# Side-chain preferences of a nanobody against a bacterial DUF3572 protein

A helical valine stood out in the binding site of the target, a bacterial DUF3572 family protein: in the starting model, side chains from both CDR2 and CDR3 of the nanobody converged on it. All structures and binding effects described here were computed, and none was measured.

Target sequence: MMKKSPPISTDTARDIAISALTFLTVDEARLSRFLDVTGWTPATLVSPESRETILITALDHLMGAEDLLLTFAAAHGLDPEDVALAHRAVQGIGGFAGDTGG

Starting nanobody: EVQLVESGGGLVQAGDSLRLSCTASGRTSGIISTAWFRQAPGKEREFVSVIWRGLGVTDYADSVRGRFSISADSAKNTVYLQMNSLKPEDTAVYYCAVSGEFDVDLYGRPEGYDHWGQGTQVTVSS

Here is the predicted structure of the unmutated complex.
């Protein structure tokens, strides 16, 4: 069995995702890039209805942009692997949708 | 860290207006949102209004919507609360607070705010 980092708790993954969203929105250039790439609007970013989706989207954005991922991880004392673990964990928070034939 | 100073409170008559100011100093670059809360004697702090100045989005408690307006002057690191058509039930100590986190579950709750001002008293007579 290959040894991997321990699983992170749902709360820890959510905290990392909130930190990622904070990182993406506190800086004007990062915010502009995030909105352009994802198609979100400022109003939807603060909506409770979008909360879980936006956390997943923030981590998706980091995982797809090495410059952002490395900067975020360094600023928060994380390895990129920790961010990847959080990314996988928050996708599980988003619910399970595999109940139909397909 | 961040220090917040409120000003502009006072004693006014019902129907009057006041403008509160909240000026931030120190390490202000990490501020995500600024909110106003108020606390009447014997009550818990209650949300009044919030601004996410980087996004240009504002929100208000139902009890003040249409009467109060929040705005910001980023060059002065100052957030304003314009309070119109004041009522005796608006009497409270008003606090500004800032959050360095983008957590929509906690906006409007005191727990979501990292730094608080000292408060400024607003008293509205009948």
């Amino acid at each position: 069995m290959m040894k991997k980092s321990p699983p992170i708790s749902t709360d820890t993954a959510r905290d990392i995702a909130i930190s990622a969203l904070t990182f993406l929105t506190v800086d004007e250039a990062r915010l502009s890039r995030f909105l352009d790439v994802t198609g979100w609007t400022p109003a939807t970013l603060v909506s409770p209805e979008s909360r879980e989706t936006i956390l997943i989207t923030a981590l998706d954005h980091l995982m797809g942009a090495e410059d952002l991922l490395l900067t975020f991880a360094a600023a928060h004392g994380l390895d990129p692997e920790d961010v990847a673990l959080a990314h996988r964990a928050v996708q599980g928070i988003g619910g399970f949708a595999g109940d139909t034939g397909g | 860290e961040v220090q917040l100073v409120e000003s502009g409170g006072g004693l006014v008559q019902a129907g009057d207006s006041l403008r509160l100011s909240c000026t931030a100093s120190g390490r202000t670059s990490g501020i995500i949102s600024t909110a106003w809360f108020r606390q009447a004697p014997g009550k818990e702090r209650e949300f009044v209004s919030v601004i996410w100045r980087g996004l240009g989005v504002t929100d208000y408690a139902d009890s003040v919507r249409g009467r109060f307006s929040i705005s910001a002057d980023s060059a002065k690191n100052t957030v304003y609360l314009q309070m119109n058509s004041l009522k005796p039930e608006d009497t409270a100590v008003y606090y500004c607070a800032v959050s360095g986190e983008f957590d929509v579950d906690l906006y409007g709750r005191p727990e979501g705010y990292d730094h608080w001002g000292q408060g400024t008293q607003v008293t509205v007579s009948s």

Residues were numbered sequentially along each chain, without an antibody numbering scheme. The valine, target V46, belonged to a largely helical site that combined a nonpolar surface with the charged R14 and R51. Each mutant of the nanobody was made from, and compared with, the best design up to that point, called the working design.

## 1. S29R and I32T

This CDR1 pair was predicted to be damaging and was discarded. Position 29 only grazed target V26, whether as serine or arginine. I32 had rested against target T22 and V26, which the smaller, more polar threonine hardly reached. Lost packing was a plausible cause, although neither mutation was tested alone.

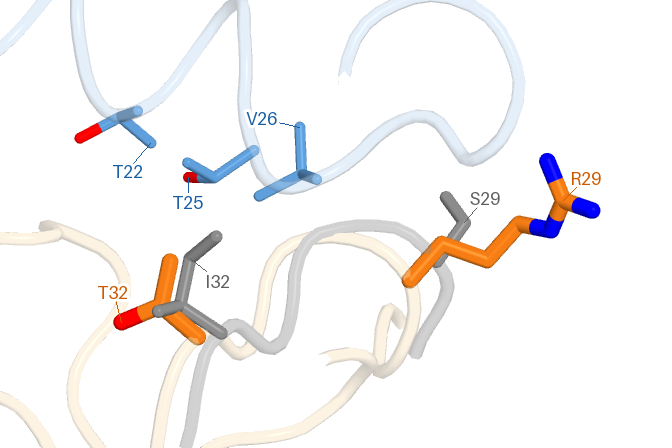
I32T and S29R beside target T22, T25 and V26, with old side chains in gray, new ones in orange and target residues in blue. In every panel, a dashed line is a polar contact in that particular model; the discussion ignores those that don't recur across predictions.

## 2. G100T

G100T, in CDR3, was predicted to be advantageous and entered the working design. Glycine and threonine alike made only marginal contact with target T22, so the contacts did not explain the gain. A branched residue may have restrained the loop.

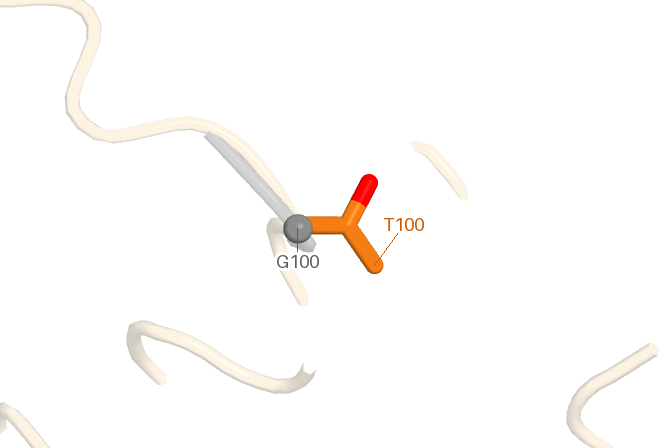
G100T, with no target residue close enough to be drawn.

## 3. D103S

The prediction for D103S in CDR3 was severely damaging, and aspartate was retained. D103 had lain against target I18 and, in the starting model, had also formed a salt bridge with target R14. The serine mutant could not be docked with confidence, leaving its contacts unknown.

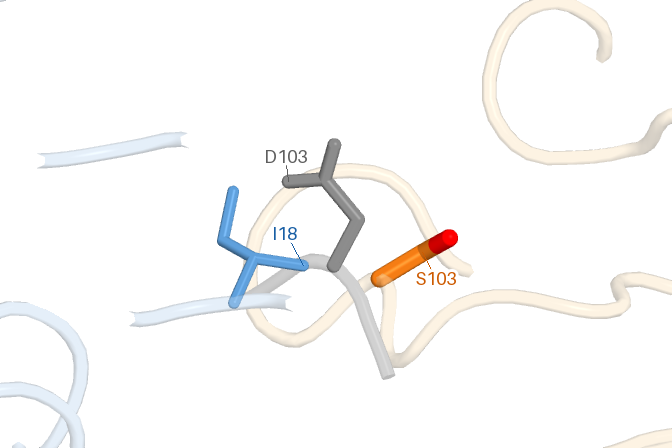
D103S beside target I18.

## 4. I32L and L55S

Combining I32L with L55S was predicted to be highly damaging, and both were dropped. No reliable binding orientation emerged. I32 had covered target T22 and V26, while L55 in CDR2 had sat against target L31, P42 and L45. Serine would suit that nonpolar patch poorly, but the altered branching at position 32 could also have contributed.

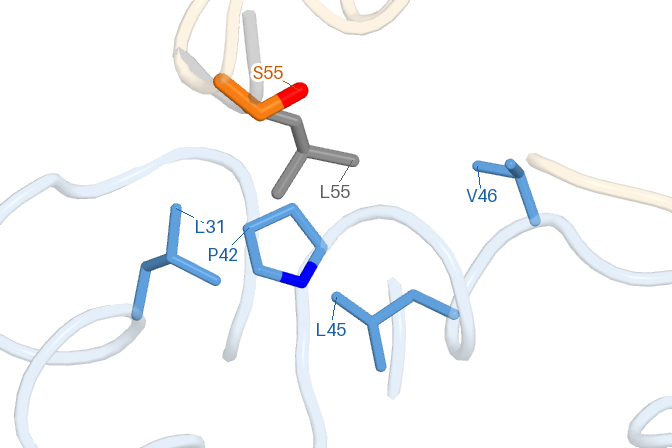
L55S near target L31, P42, L45 and V46, with the mutant laid onto the earlier design's pose.

## 5. F102I

F102I, in CDR3, was predicted to be strongly damaging and was rejected. The phenylalanine had spanned target L21, T22, T25, L45 and V46, with a backbone hydrogen bond to T22. Isoleucine kept that bond but no longer reached T25 or L45, and a new contact between binder V57 and target A43 did not compensate. The shorter, branched side chain probably fitted this groove less well.

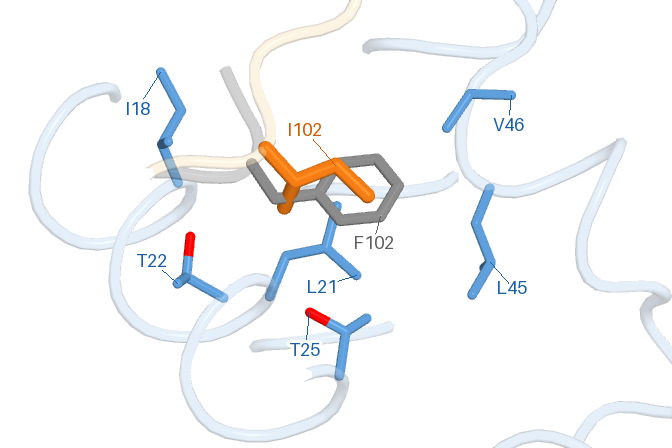
F102I among target I18, L21, T22, T25, L45 and V46.

## 6. W52F and V57L

Together, these CDR2 mutations were predicted to be very damaging, so neither was kept. W52 had leaned on target V46, and V57 on target P42. Both replacements preserved hydrophobic character, yet the mutant's placement was uncertain, suggesting that size or shape mattered at one position or both.

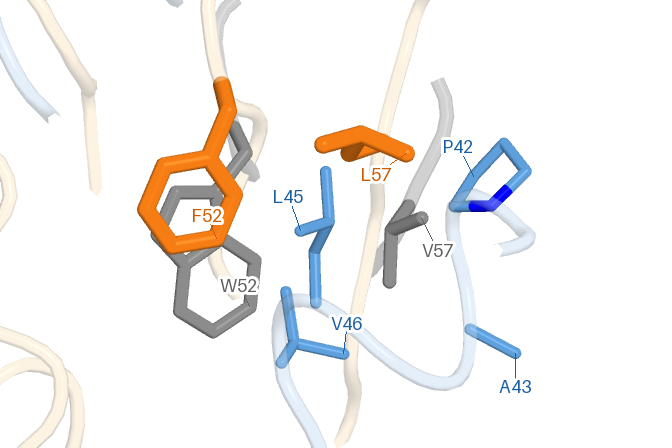
V57L and W52F near target P42, A43, L45 and V46.

## 7. F102Y and Y107I

The CDR3 pair F102Y and Y107I was also predicted to be severely damaging and was set aside. F102 had filled the groove between target L21 and L45, and Y107 had contacted target V46. An added hydroxyl might have crowded the groove, or the loop might have needed its ring at 107. With no trustworthy model of the complex, these possibilities remained open.

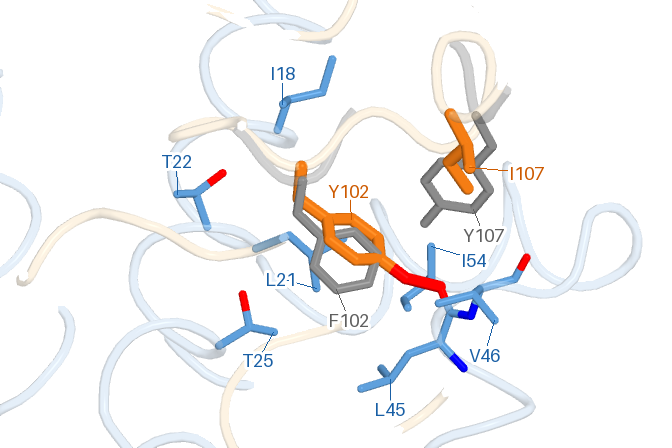
F102Y and Y107I near target I18, L21, T22, T25, L45, V46 and I54.

## 8. D103G

Glycine at position 103 was predicted to be highly damaging, and aspartate again stayed. The contact with target I18 gave way to no consistent contact at all, and neighbouring binder V104 lost its packing against target R51. Taken with D103S, this suggested that the aspartate helped position this stretch of CDR3.

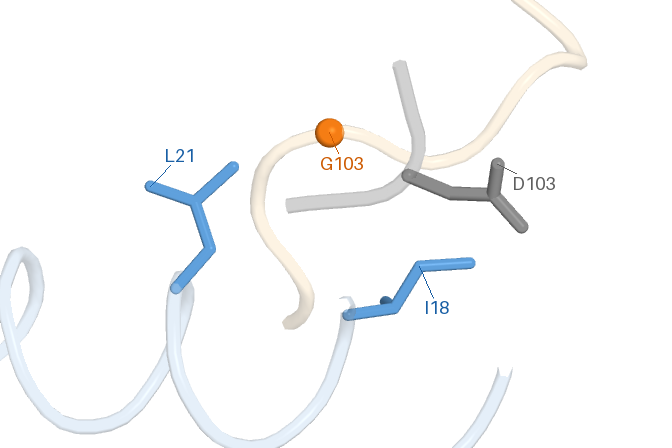
D103G beside target I18 and L21.

## 9. E101R and D105E

These CDR3 mutations were jointly predicted to be advantageous, and both were carried forward. R101 preserved the glutamate's packing on target I18 and added a salt bridge to target D15, a sensible pairing of opposite charges. D105 had bridged to target R14, whereas the longer E105 lay against target R51 and bridged to it instead. Both acids sat near the like charge of target E52. The benefit could not be assigned to either mutation alone.

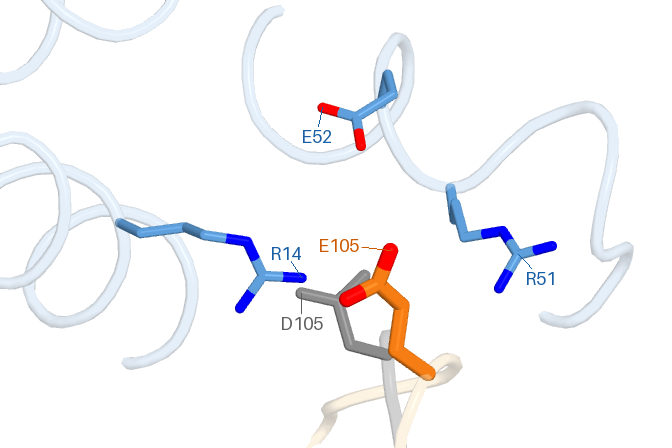
D105E near target R14, R51 and E52.

## 10. T100D and F102Q

T100D with F102Q was predicted to be tolerated, with no clear gain, so the working design was unchanged. Position 100 still only brushed target T22. Glutamine gave up the packing on target L45 and V46, but retained L21, T22 and the backbone hydrogen bond, and now hydrogen-bonded to target T25. Binder V104 also gained contact with target S47. Reaching T25, which I102 had not done, may have offset the lost ring, although T100D complicated that comparison.

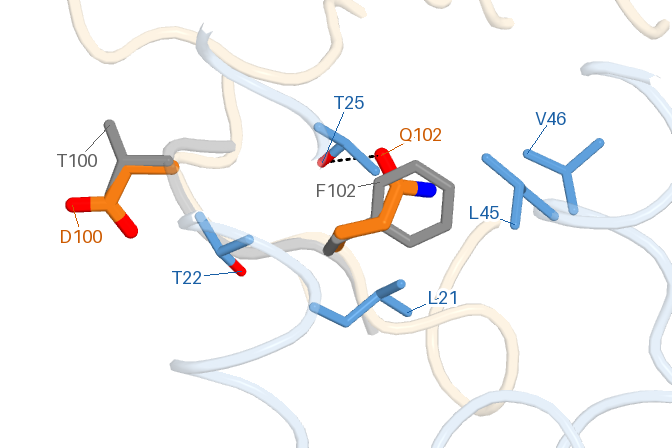
F102Q and T100D near target L21, T22, T25, L45 and V46.

## 11. I32Y and R101N

This combination was predicted to be strongly damaging and went no further. Y32 maintained the packing on target T22 and V26 and added a hydrogen bond to target T25. N101, however, lost the salt bridge to target D15 and only skimmed target I18 and T22. Removing the long cationic side chain seemed the likelier cause, though a cost from the bulky tyrosine was not excluded.

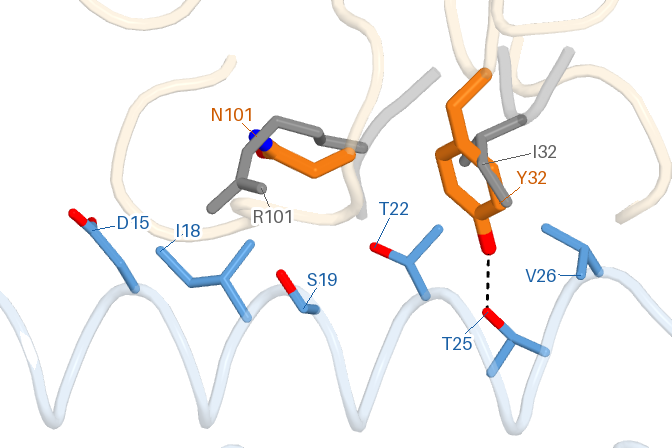
I32Y and R101N near target D15, I18, S19, T22, T25 and V26.

## 12. W52M

On its own, W52M was predicted to be very damaging, and tryptophan was retained. Methionine scarcely met target V46, and the salt bridge between binder E105 and target R51 disappeared. The broad, rigid indole may therefore have both covered the valine and supported nearby CDR3.

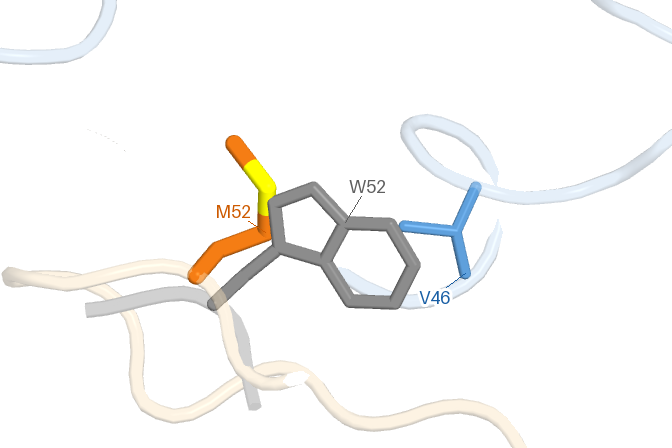
W52M beside target V46.

## 13. L55F and V104G

Pairing L55F with V104G was predicted to be severely damaging, and both were abandoned. F55 extended the leucine's contacts with target L31, P42 and L45 to T25 and V46. G104 lost the valine's hold on target V46 and nearly all contact with target R51, while binder R101 came away from target I18. A less well anchored CDR3 was a plausible explanation, but the ring at 55 was never assessed separately.

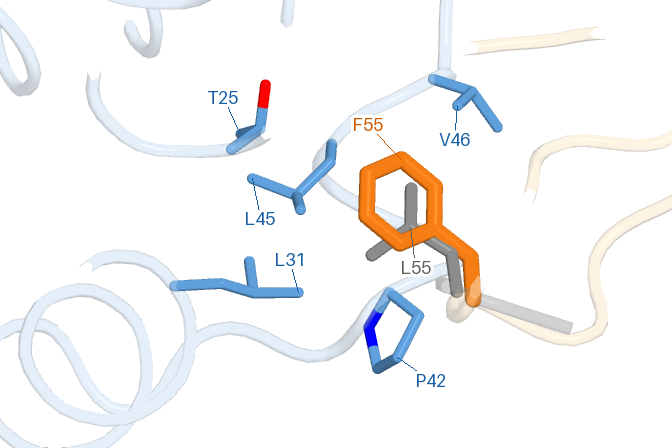
L55F among target T25, L31, P42, L45 and V46.

## 14. G54N and V104I

The prediction for G54N with V104I was advantageous, and this mutant became the working design. In CDR2, G54 had only grazed target L31, whereas the asparagine hydrogen-bonded to the backbone of target T25 and V26. I104 kept the contacts with target V46 and R51 using a slightly larger side chain, and binder V57 now reached V46 too. The new hydrogen bonding, fuller packing or both could have been responsible.

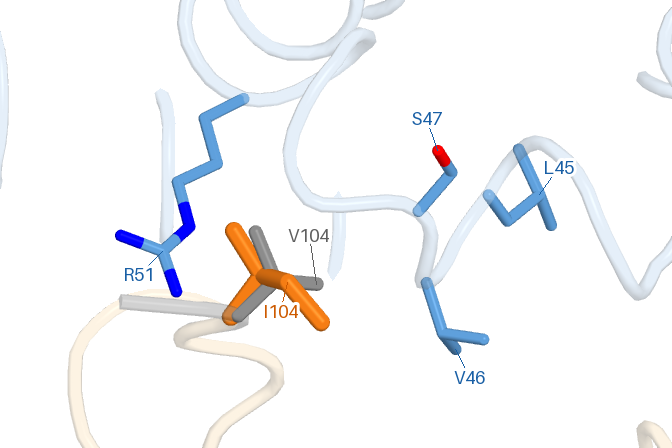
V104I near target L45, V46, S47 and R51.

## 15. S29A

S29A in CDR1 was predicted to be tolerated but offered no clear improvement, so serine stayed. Both residues made only glancing contact with target V26, consistent with a peripheral position whose hydroxyl contributed little.

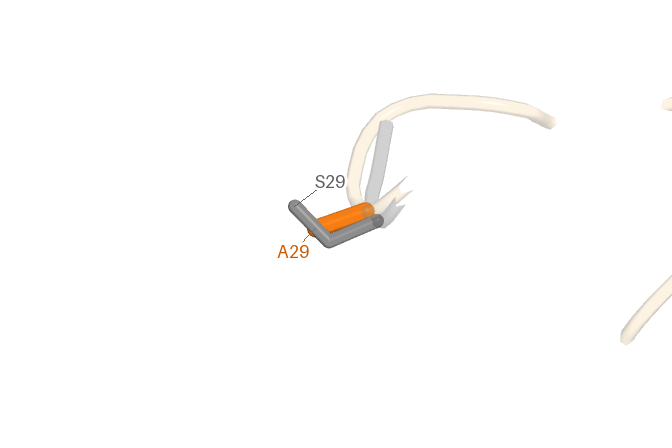
S29A, with no target residue close enough to be drawn.

## 16. I104L

Leucine at position 104 was predicted to be tolerated, leaving the outcome about the same, and was not adopted. It packed on target V46 and R51 as isoleucine had and added a backbone hydrogen bond to R51, while binder E105 lost its packing on that arginine. These changes may have balanced out.

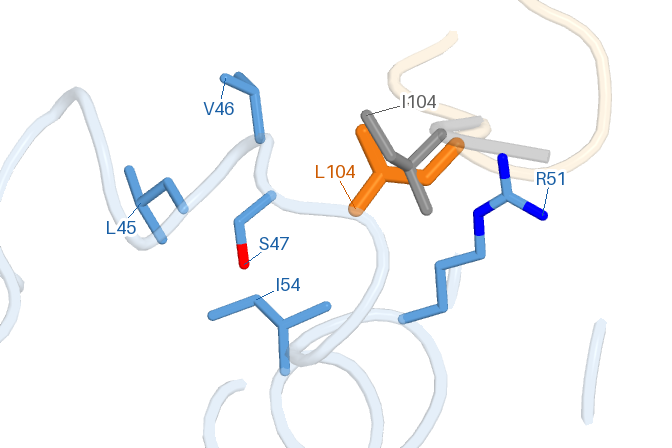
I104L near target L45, V46, S47, R51 and I54.

## The resulting design and the target's preferences

The best design overall was mutant 14, which carried G54N, G100T, E101R, V104I and D105E. It was predicted to bind far better than the starting nanobody, with a confidently modelled interface.

Final nanobody: EVQLVESGGGLVQAGDSLRLSCTASGRTSGIISTAWFRQAPGKEREFVSVIWRNLGVTDYADSVRGRFSISADSAKNTVYLQMNSLKPEDTAVYYCAVSTRFDIELYGRPEGYDHWGQGTQVTVSS

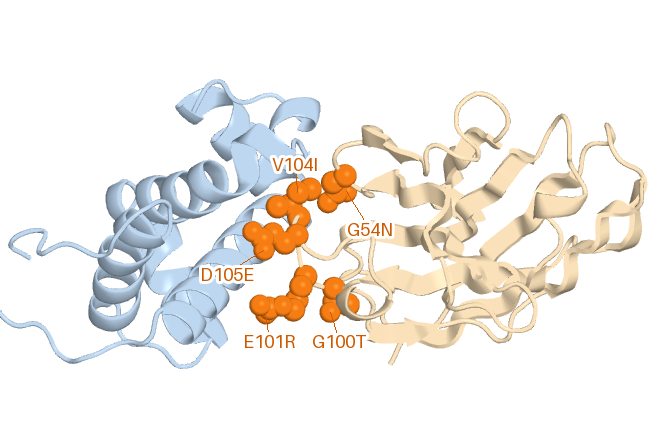
The whole final complex, with the target in pale blue, the binder in pale orange and side chains that differ from the start as orange spheres.

The predictions favored close packing around target V46, supplied by binder W52, V57, F102 and an isoleucine or leucine at 104. Position 102 appeared to need a side chain reaching target T25: phenylalanine served, as did glutamine alongside T100D. Binder I32 and L55 covered the adjoining surface, though neither was mutated alone.

Around this core, the models favored threonine over glycine at binder position 100 and aspartate at 103. Within paired mutations, they also favored asparagine at 54 for the backbone of target T25 and V26, arginine at 101 facing target D15, and glutamate at 105. That glutamate bridged to target R51 in some models and to target R14 in the final one.

The clearest substitutions to avoid, each predicted to be strongly damaging alone, were methionine at binder position 52, isoleucine at 102, and serine or glycine at 103. Evidence from pairs also argued, less firmly, against shrinking the binder's side chains at 32, 55, 101 and 104.